# Fitting a helical minibinder to regulator of microtubule dynamics protein 1

A tyrosine, next in sequence to a tryptophan, marked this site on regulator of microtubule dynamics protein 1 from Nematocera. Around it lay a mostly helical surface where isoleucines and valines mixed with lysines. The binder was a 73-residue miniprotein that faced the site with two helices.

Target sequence: MAEEAVKSLSETIQHADQLFDENNFQEAYDLLQKYPEQETYDIKWRLARVTYSLSKPVPSPRKEELVREAFRYAEEALKLNDSDFASHKWYSILLDAKSGLDGIKERVTQLETVKKHMLRAVELNPNDPTSWYILGQFYYGLADLPWYQRKIVSTIFATPPTGTYEEALECFEKAESTKPNFYSMNHLMMAKTYQALKQTEKAKEFMTLAANVAVLNEDDKQCKEEATKLLKKL

Starting binder sequence: GPYAGMTPEEKAARRAELTDEMLDLWEQYNDLDARIRASGQDPDNPDPENARAQQAILDEIQARMDMYIAAKE

Structure prediction before any mutation:
């Protein structure tokens, strides 16, 4: 039988993006790995993205292996092109995820670097909703630190990284306005942030949206489960 | 105080040890939180045994924080 012609880069990434949008992550991964020139920026950052997505439903130790693999792709993408928002976005996501696997000390050590790349991503493309979402998560995480963790961070850093619920909300709202309903977790995080700010009516609105997501992937499943529990407390 | 006879270099080494210890205790708290959730309890309202275990870790963190501050002086 004749071999199929190798797809062009443009055809490969267009097809991979379609598969990713359909939540067909294994097919997207396989398609990207098949491309002959693996040292290609547009292949590497998409491999980072899809490998991270593949890690979400699987248990340890396979989950950690996939996260570390995804981080290597993000590193390679950043080396190939540091002027595009996607390299900074996926590097920041995966540096934080990989640092969490290495323990609290490593995660705390990398906070400034993670923030730097999240900020660079929104600077390079302010119309990308995911870049706003991850920056919002960063601010929310710092604002929501339990008191003992905040004291440790404040004690050991000369210039501690900071974040407020107001900063987080601004980012999550920017993400939503850029592309409404792009991500169920953004609604969940808006709801949690409104709740932390004591804006109960808005918190209920977005918690209800999060609890009623049509579950198409692992993120949606986790969003629905958490939002359903939290809605009972509102 | 307890560090009165130490050089600046010795105090810095002690602060680094205390930092590592506080970060280890932070990780221990996270592990306890996960076990409480896995048992079906709410970590914000656990049973008395788990509540005492949480408080013991927080007390150890506070003690090391006090030692850290003393080692800055």
């Amino acid at each position: 039988m004749a071999e199929e012609a190798v797809k062009s880069l443009s055809e490969t990434i267009q097809h991979a993006d379609q598969l990713f949008d359909e939540n067909n992550f294994q097919e997207a991964y396989d398609l990207l790995q098949k491309y002959p020139e693996q040292e290609t920026y547009d292949i590497k950052w998409r491999l980072a993205r899809v490998t991270y997505s593949l890690s979400k439903p699987v248990p340890s130790p396979r989950k950690e292996e996939l996260v570390r693999e995804a981080f290597r792709y993000a590193e390679e993408a950043l080396k190939l092109n540091d002027s595009d928002f996607a390299s900074h976005k996926w590097y920041s996501i995966l540096l934080d995820a990989k640092s969490g696997l290495d323990g609290i000390k490593e995660r705390v050590t990398q906070l400034e670097t993670v923030k730097k790349h999240m900020l660079r991503a929104v600077e390079l493309n302010p119309n990308d909703p995911t870049s706003w979402y991850i920056l919002g998560q960063f601010y929310y995480g710092l604002a929501d630190l339990p008191w003992y963790q905040r004291k440790i961070v404040s004690t050991i850093f000369a210039t501690p990284p900071t974040g407020t619920y107001e900063e987080a909300l601004e980012c999550f709202e920017k993400a939503e306005s850029t592309k409404p309903n792009f991500y169920s977790m953004n609604h969940l995080m808006m709801a949690k942030t409104y709740q932390a700010l004591k804006q109960t009516e808005k918190a209920k609105e977005f918690m209800t949206l999060a609890a009623n997501v049509a579950v198409l992937n692992e993120d949606d499943k986790q969003c629905k489960e958490e939002a359903t529990k939290l809605l009972k407390k509102l | 105080g307890p560090y009165a006879g130490m050089t600046p270099e010795e105090k810095a080494a002690r602060r680094a040890e205390l930092t590592d210890e506080m970060l280890d205790l932070w990780e221990q708290y996270n592990d306890l939180d996960a076990r409480i959730r896995a048992s079906g309890q709410d970590p914000d309202n656990p049973d008395p045994e788990n509540a005492r275990a949480q408080q013991a870790i927080l007390d150890e963190i506070q003690a090391r924080m006090d030692m850290y501050i003393a080692a800055k002086e």

All structures and effects on binding described here came from a prediction model, not from laboratory measurement. Each candidate was made from the best design so far, called the template, and compared with it. Substitutions always refer to the binder.

## The edges of the site, at target K105 and Y148

The first candidate, D20A+N30R, altered helix 1. Binder D20 had formed a salt bridge with target K105, while N30 only grazed target I104, Y148 and Q149. Predicted affinity was flagged as sharply down. The binder could not be placed reliably, leaving no new contacts to interpret. Removing an acid and adding a base near a lysine may have been unfavorable, but the two effects could not be separated.

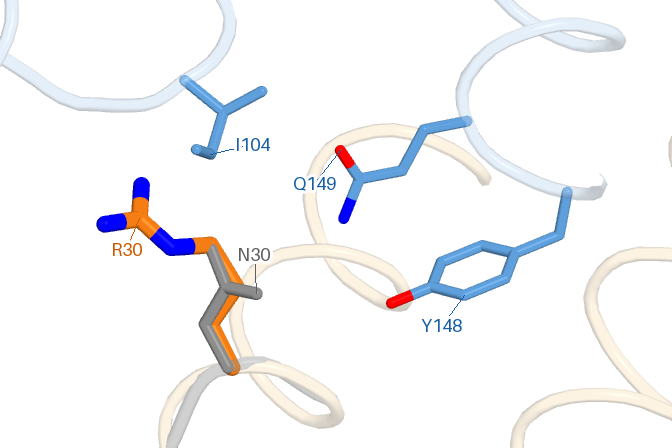
N30R is overlaid on the template's pose near target I104, Y148 and Q149, with the old side chain gray, the new one orange and target residues blue. Throughout, dashed lines are the polar contacts of just the one model drawn; a bond that most other predictions lack is treated as absent in the text.

L58A shortened a helix 2 leucine that had rested against target Y148. Versus the template, this variant was predicted to be about an equally good binder, and it was not kept. The alanine met target W147 instead, and binder N30 gained hydrogen bonds to target Y148 and Q149. These adjustments may have offset the loss of nonpolar surface.

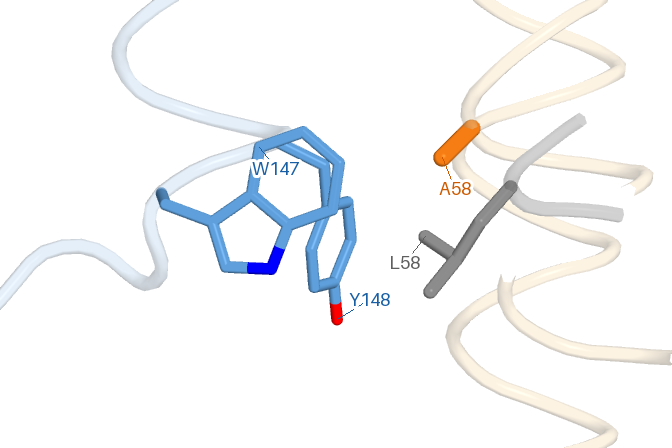
L58A is shown with target W147 and Y148.

L23Y put an aromatic ring on helix 1, where leucine had touched target K105. It yielded a binder expected to grip the target about as firmly as the template, which stayed in place. The tyrosine reached target I104, K105, V108 and I156, while binder M22 picked up target I156 and binder L58 picked up target W147. A broader footprint did not, by itself, mean a better design.

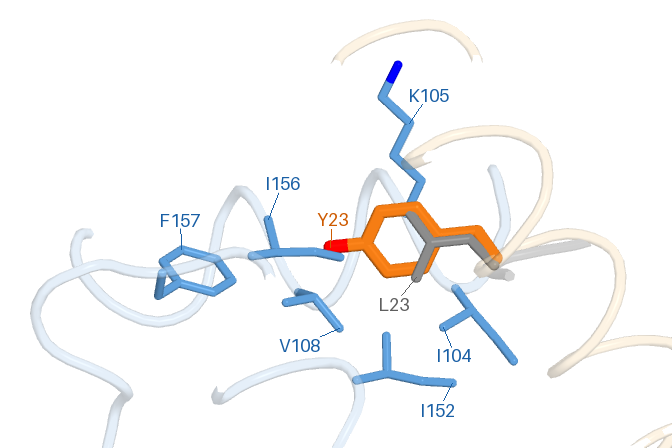
L23Y is shown among target I104, K105, V108, I152, I156 and F157.

E27Q+L58Q placed a glutamine on each helix, replacing a glutamate that lay against target I104 and the leucine beside target Y148. The affinity prediction came back down. Both glutamines kept those neighbors, and binder Q27 added a hydrogen bond to the backbone of target I104. The cost could have come from the lost negative charge or from setting a polar amide against an aromatic ring.

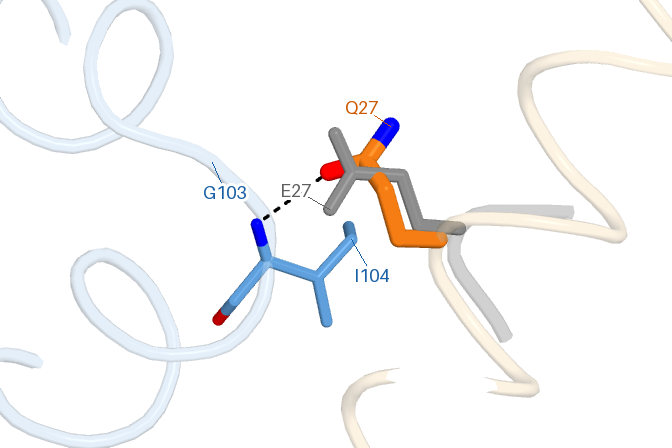
E27Q is shown beside target G103 and I104.

D20N+E27T neutralized two helix 1 acids, the one paired with target K105 and the one against target I104. Versus the template, the variant was modelled as the weaker binder. Binder N20 still touched the lysine but could not form a salt bridge, and T27 hardly reached the isoleucine. New contacts from binder W26 and N30 to target Y148, and from binder L58 to target W147, apparently did not make up for this.

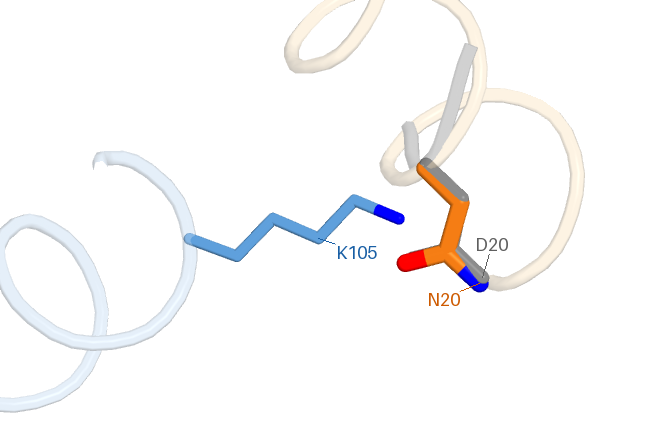
D20N is shown with target K105.

E27T+L58H again replaced the binder's partners for target I104 and Y148. The resulting binder was predicted to hold the target less firmly than the template. The threonine only brushed target I104, the histidine leaned on target W147, and binder M65 lost target I152. Every candidate lacking E27 had fared worse, which suggested that its length or charge mattered, although it was never changed alone.

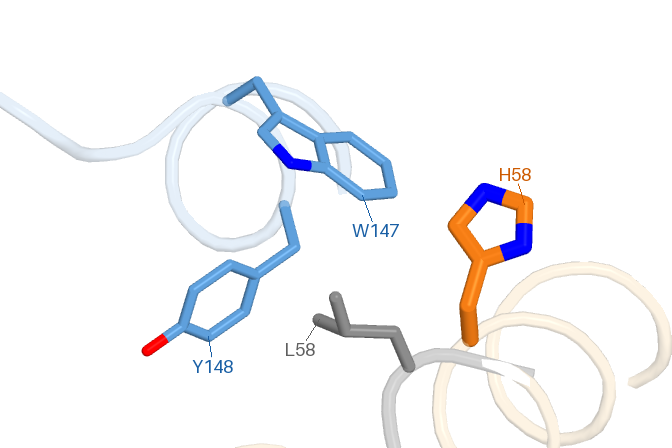
L58H is shown with target W147 and Y148.

L23K+Y68F changed the leucine against target K105 and a helix 2 tyrosine that lay on target T155 and I156. Computed affinity was steeply down, and no trustworthy bound arrangement emerged. A lysine facing another lysine, among nonpolar side chains, offered a plausible cause, though this pair alone could not exclude a role for the missing hydroxyl.

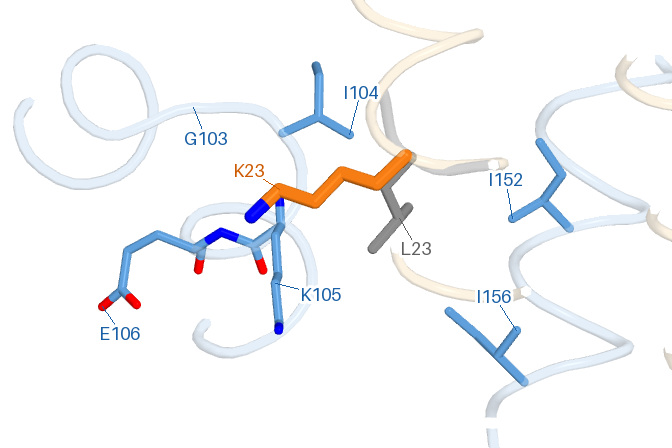
L23K is overlaid on the template's pose near target I104, K105, E106, I152 and I156.

Y29K exchanged a helix 1 tyrosine, which had leaned on target Y148, for lysine. Versus the template, the Y29K variant was predicted to be the stronger binder, and it became the new template. The lysine lay against the same target residue, so the contacts did not explain the gain. Its flexible chain may have fitted the ring more easily, and a positive charge can interact favorably with an aromatic face.

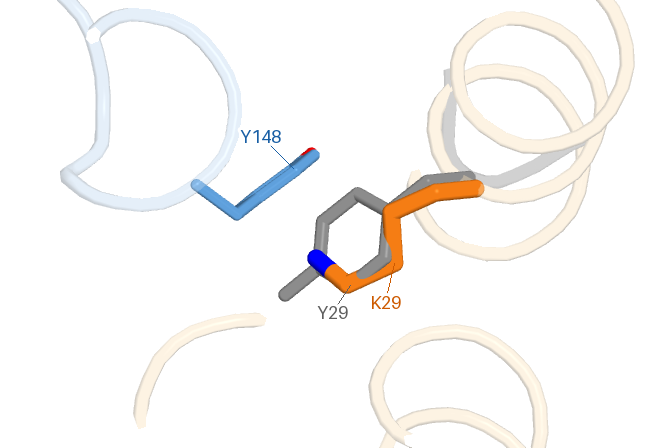
Y29K is shown beside target Y148.

## The nonpolar center around target I152

K29W+M65N replaced that lysine at target Y148, along with a helix 2 methionine that touched target K151 and I152. Predicted affinity was flagged as far down. Binder W29 stayed on target Y148, while N65 kept target K151, lost I152 and hydrogen-bonded to T155. Binder W26 also lost a hydrogen bond to target Q149, although binder E27, L58 and Q62 gained contacts. A bulky ring at position 29, a short polar group at position 65, or both may have fitted poorly.

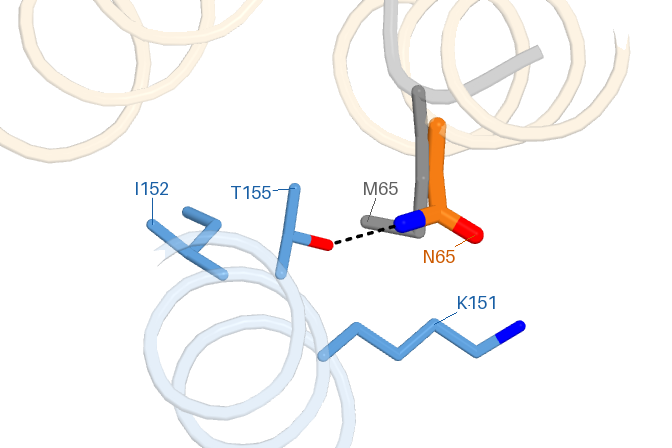
M65N is shown with target K151, I152 and T155.

L23Y+K72Y introduced tyrosines in place of the leucine at target K105 and a helix 2 lysine that scarcely reached target T155. The pair yielded a binder expected to grip more firmly than the template, and both substitutions were carried forward. Binder Y23 spread across target I104, K105, V108, I152 and I156, whereas Y72 found no lasting partner. Binder T19 gained a hydrogen bond to target T155, as did binder E27 to the backbone of target I104. Meanwhile binder W26 lost its hydrogen bond to target Q149, and binder M65 and Y68 left target I152 and I156, respectively.

The ring at position 23 looked like the obvious cause, yet L23Y alone had made no clear difference earlier. The gain might therefore have depended on Y72, on the K29 background, or on the combination.

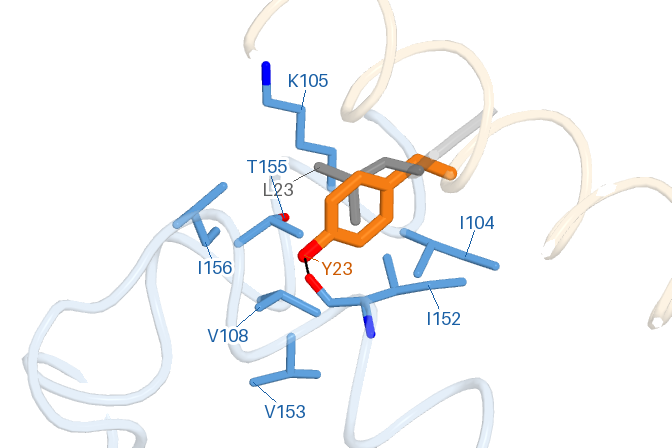
L23Y is shown among target I104, K105, V108, I152, V153, T155 and I156.

Y23F+M65Y removed the hydroxyl from that widely engaged ring and enlarged the methionine, which now touched only target K151. Versus the template, this variant was computed to be the stronger binder, and it took over as template. Binder F23 kept all the tyrosine's neighbors, Y65 spanned target K151 and T155, and binder L58 added target W147. Phenylalanine may have suited the largely nonpolar patch better, and the new tyrosine may have covered more surface, but neither was tested alone.

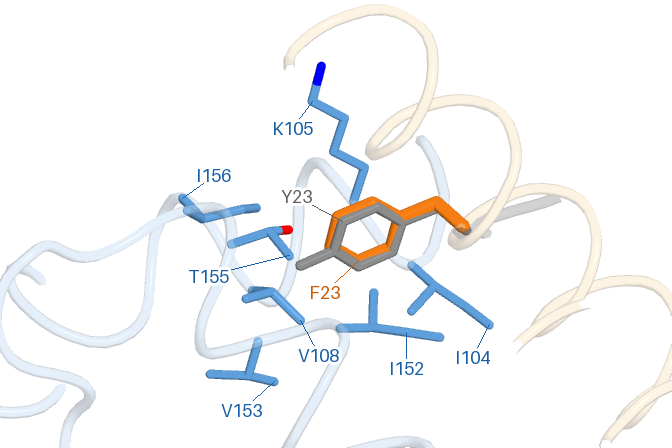
Y23F is shown among target I104, K105, V108, I152, V153, T155 and I156.

## The target helix from W147 to I156

M22L+Q62E changed a helix 1 methionine on target I152 and a helix 2 glutamine that touched target W147 and hydrogen-bonded to K151. The affinity prediction was essentially flat, and the template was retained. Binder L22 kept target I152, while E62 formed a salt bridge with target K151 but no longer rested on W147. Leucine seemed an adequate nonpolar substitute, and the charge pair brought no evident benefit.

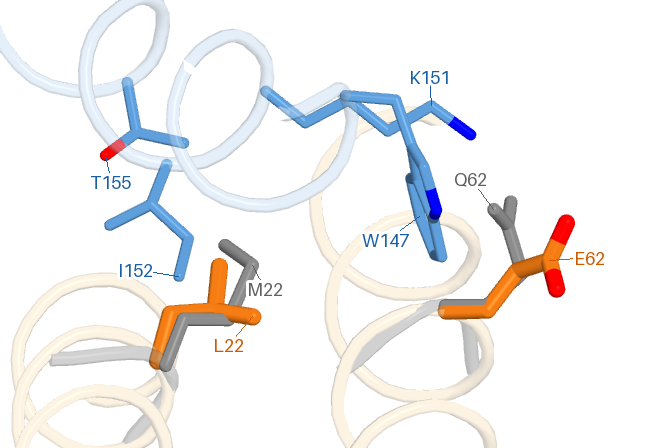
Q62E and M22L are shown with target W147, K151, I152 and T155.

F23L+W26M removed two rings from helix 1. The phenylalanine had covered target I104, K105, V108, I152 and I156, and the tryptophan had nestled among target I104, V108, Q149, I152 and V153. This gave a binder predicted to grip far less firmly than the template. Neither replacement reached target V108 or V153. Binder E27 lost its backbone hydrogen bond to target I104, and binder loop residue D42 lost a salt bridge to target K233. Gains elsewhere, including a salt bridge from binder D24 to target K105, did not compensate. The rings probably filled space that the smaller side chains could not, though their separate shares remained unknown.

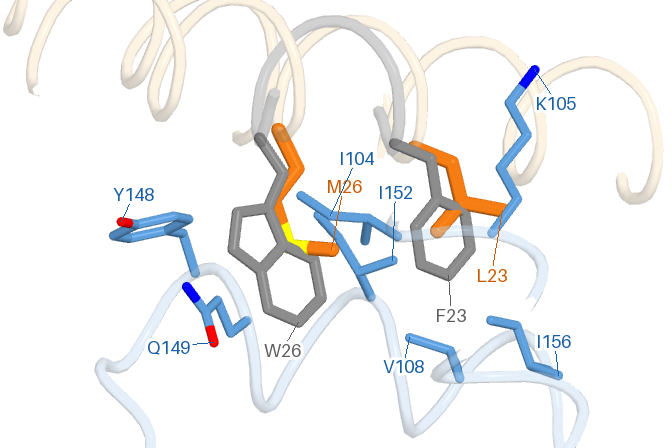
W26M and F23L are shown with target I104, K105, V108, Y148, Q149, I152 and I156.

Q62E alone revisited the glutamine beside target W147 and K151. Predicted affinity registered as about level, so the glutamine stayed. The glutamate kept the tryptophan contact and turned the hydrogen bond into a salt bridge. Charged groups give up favorable interactions with water when they pair, which may explain why the exchange was roughly even.

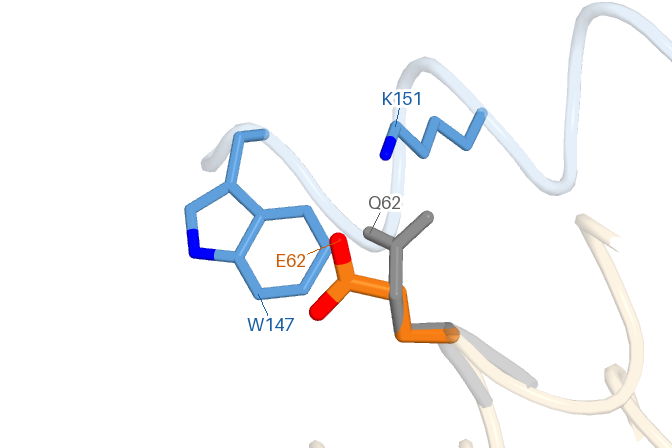
Q62E is shown with target W147 and K151.

T19L+Y68Q altered a residue on each helix, both lying against target T155. Binder T19 had hydrogen-bonded to that threonine, and Y68 to its backbone. Versus the template, the variant was expected to be the weaker binder. The leucine shifted to target I156, and the glutamine made no persistent contact. Losing both the packing and the hydrogen bonds these positions had offered target T155 was the likely cost.

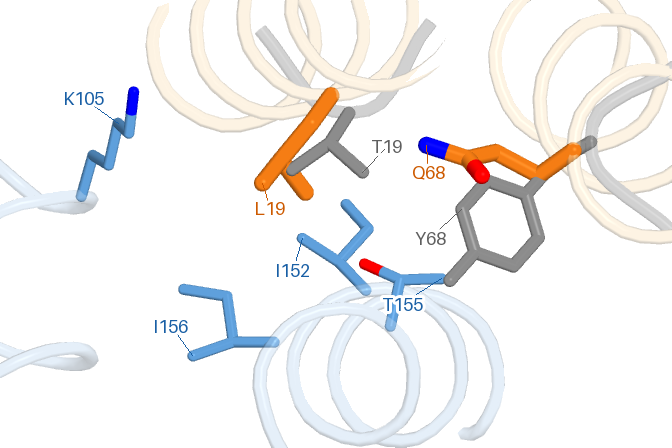
T19L and Y68Q are shown with target K105, I152, T155 and I156.

M22L+Y68F changed the methionine on target I152 and the tyrosine bonded to the backbone of target T155. It yielded a binder modelled to grip about as firmly as the template, and it was not adopted. Both new side chains kept their neighbors, although phenylalanine could not make the hydrogen bond. The ring at position 68 thus seemed more important than its hydroxyl, which also pointed to the lysine as the likelier problem in L23K+Y68F.

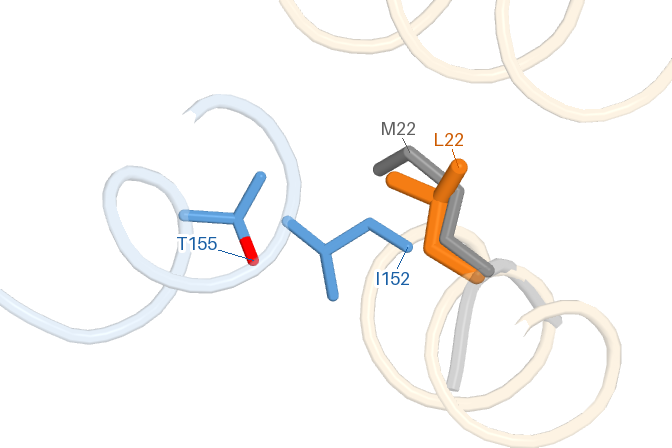
M22L is shown with target I152 and T155.

## The whole interface

The best design overall was the template established by Y23F+M65Y. It differed from the start by L23F+Y29K+M65Y+K72Y and was predicted to bind far better, with a confidently modelled interface.

Final binder sequence: GPYAGMTPEEKAARRAELTDEMFDLWEQKNDLDARIRASGQDPDNPDPENARAQQAILDEIQARYDMYIAAYE

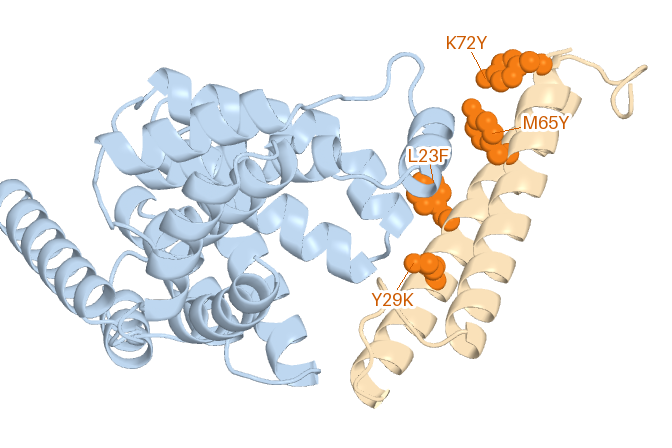
The whole final complex is shown with the target pale blue, the binder pale orange and the side chains that differ from the start as orange spheres.

The predictions favored an aromatic center, with binder F23 and W26 covering the nonpolar surface formed by target I104, V108, I152, V153 and I156. Binder I61 and either methionine or leucine at position 22 added cover on target I152. Beside target Y148, lysine was preferred to tyrosine at binder position 29, the only gain traced to a single substitution. Near target K151 and T155, the favored arrangement had tyrosine at binder position 65, an aromatic ring at 68 and threonine at 19. It also kept the binder acids D20 and E27 facing target K105 and I104.

Binder position 62 accepted glutamine or glutamate, position 58 tolerated alanine, and the role of Y72 remained unexplained. The changes to avoid, all inferred from paired substitutions, were shrinking the central rings, putting a positive charge at position 23, neutralizing D20 or E27, and placing a polar amide at position 65 or 68. Extra hydrogen bonds and salt bridges did not reliably raise predicted affinity.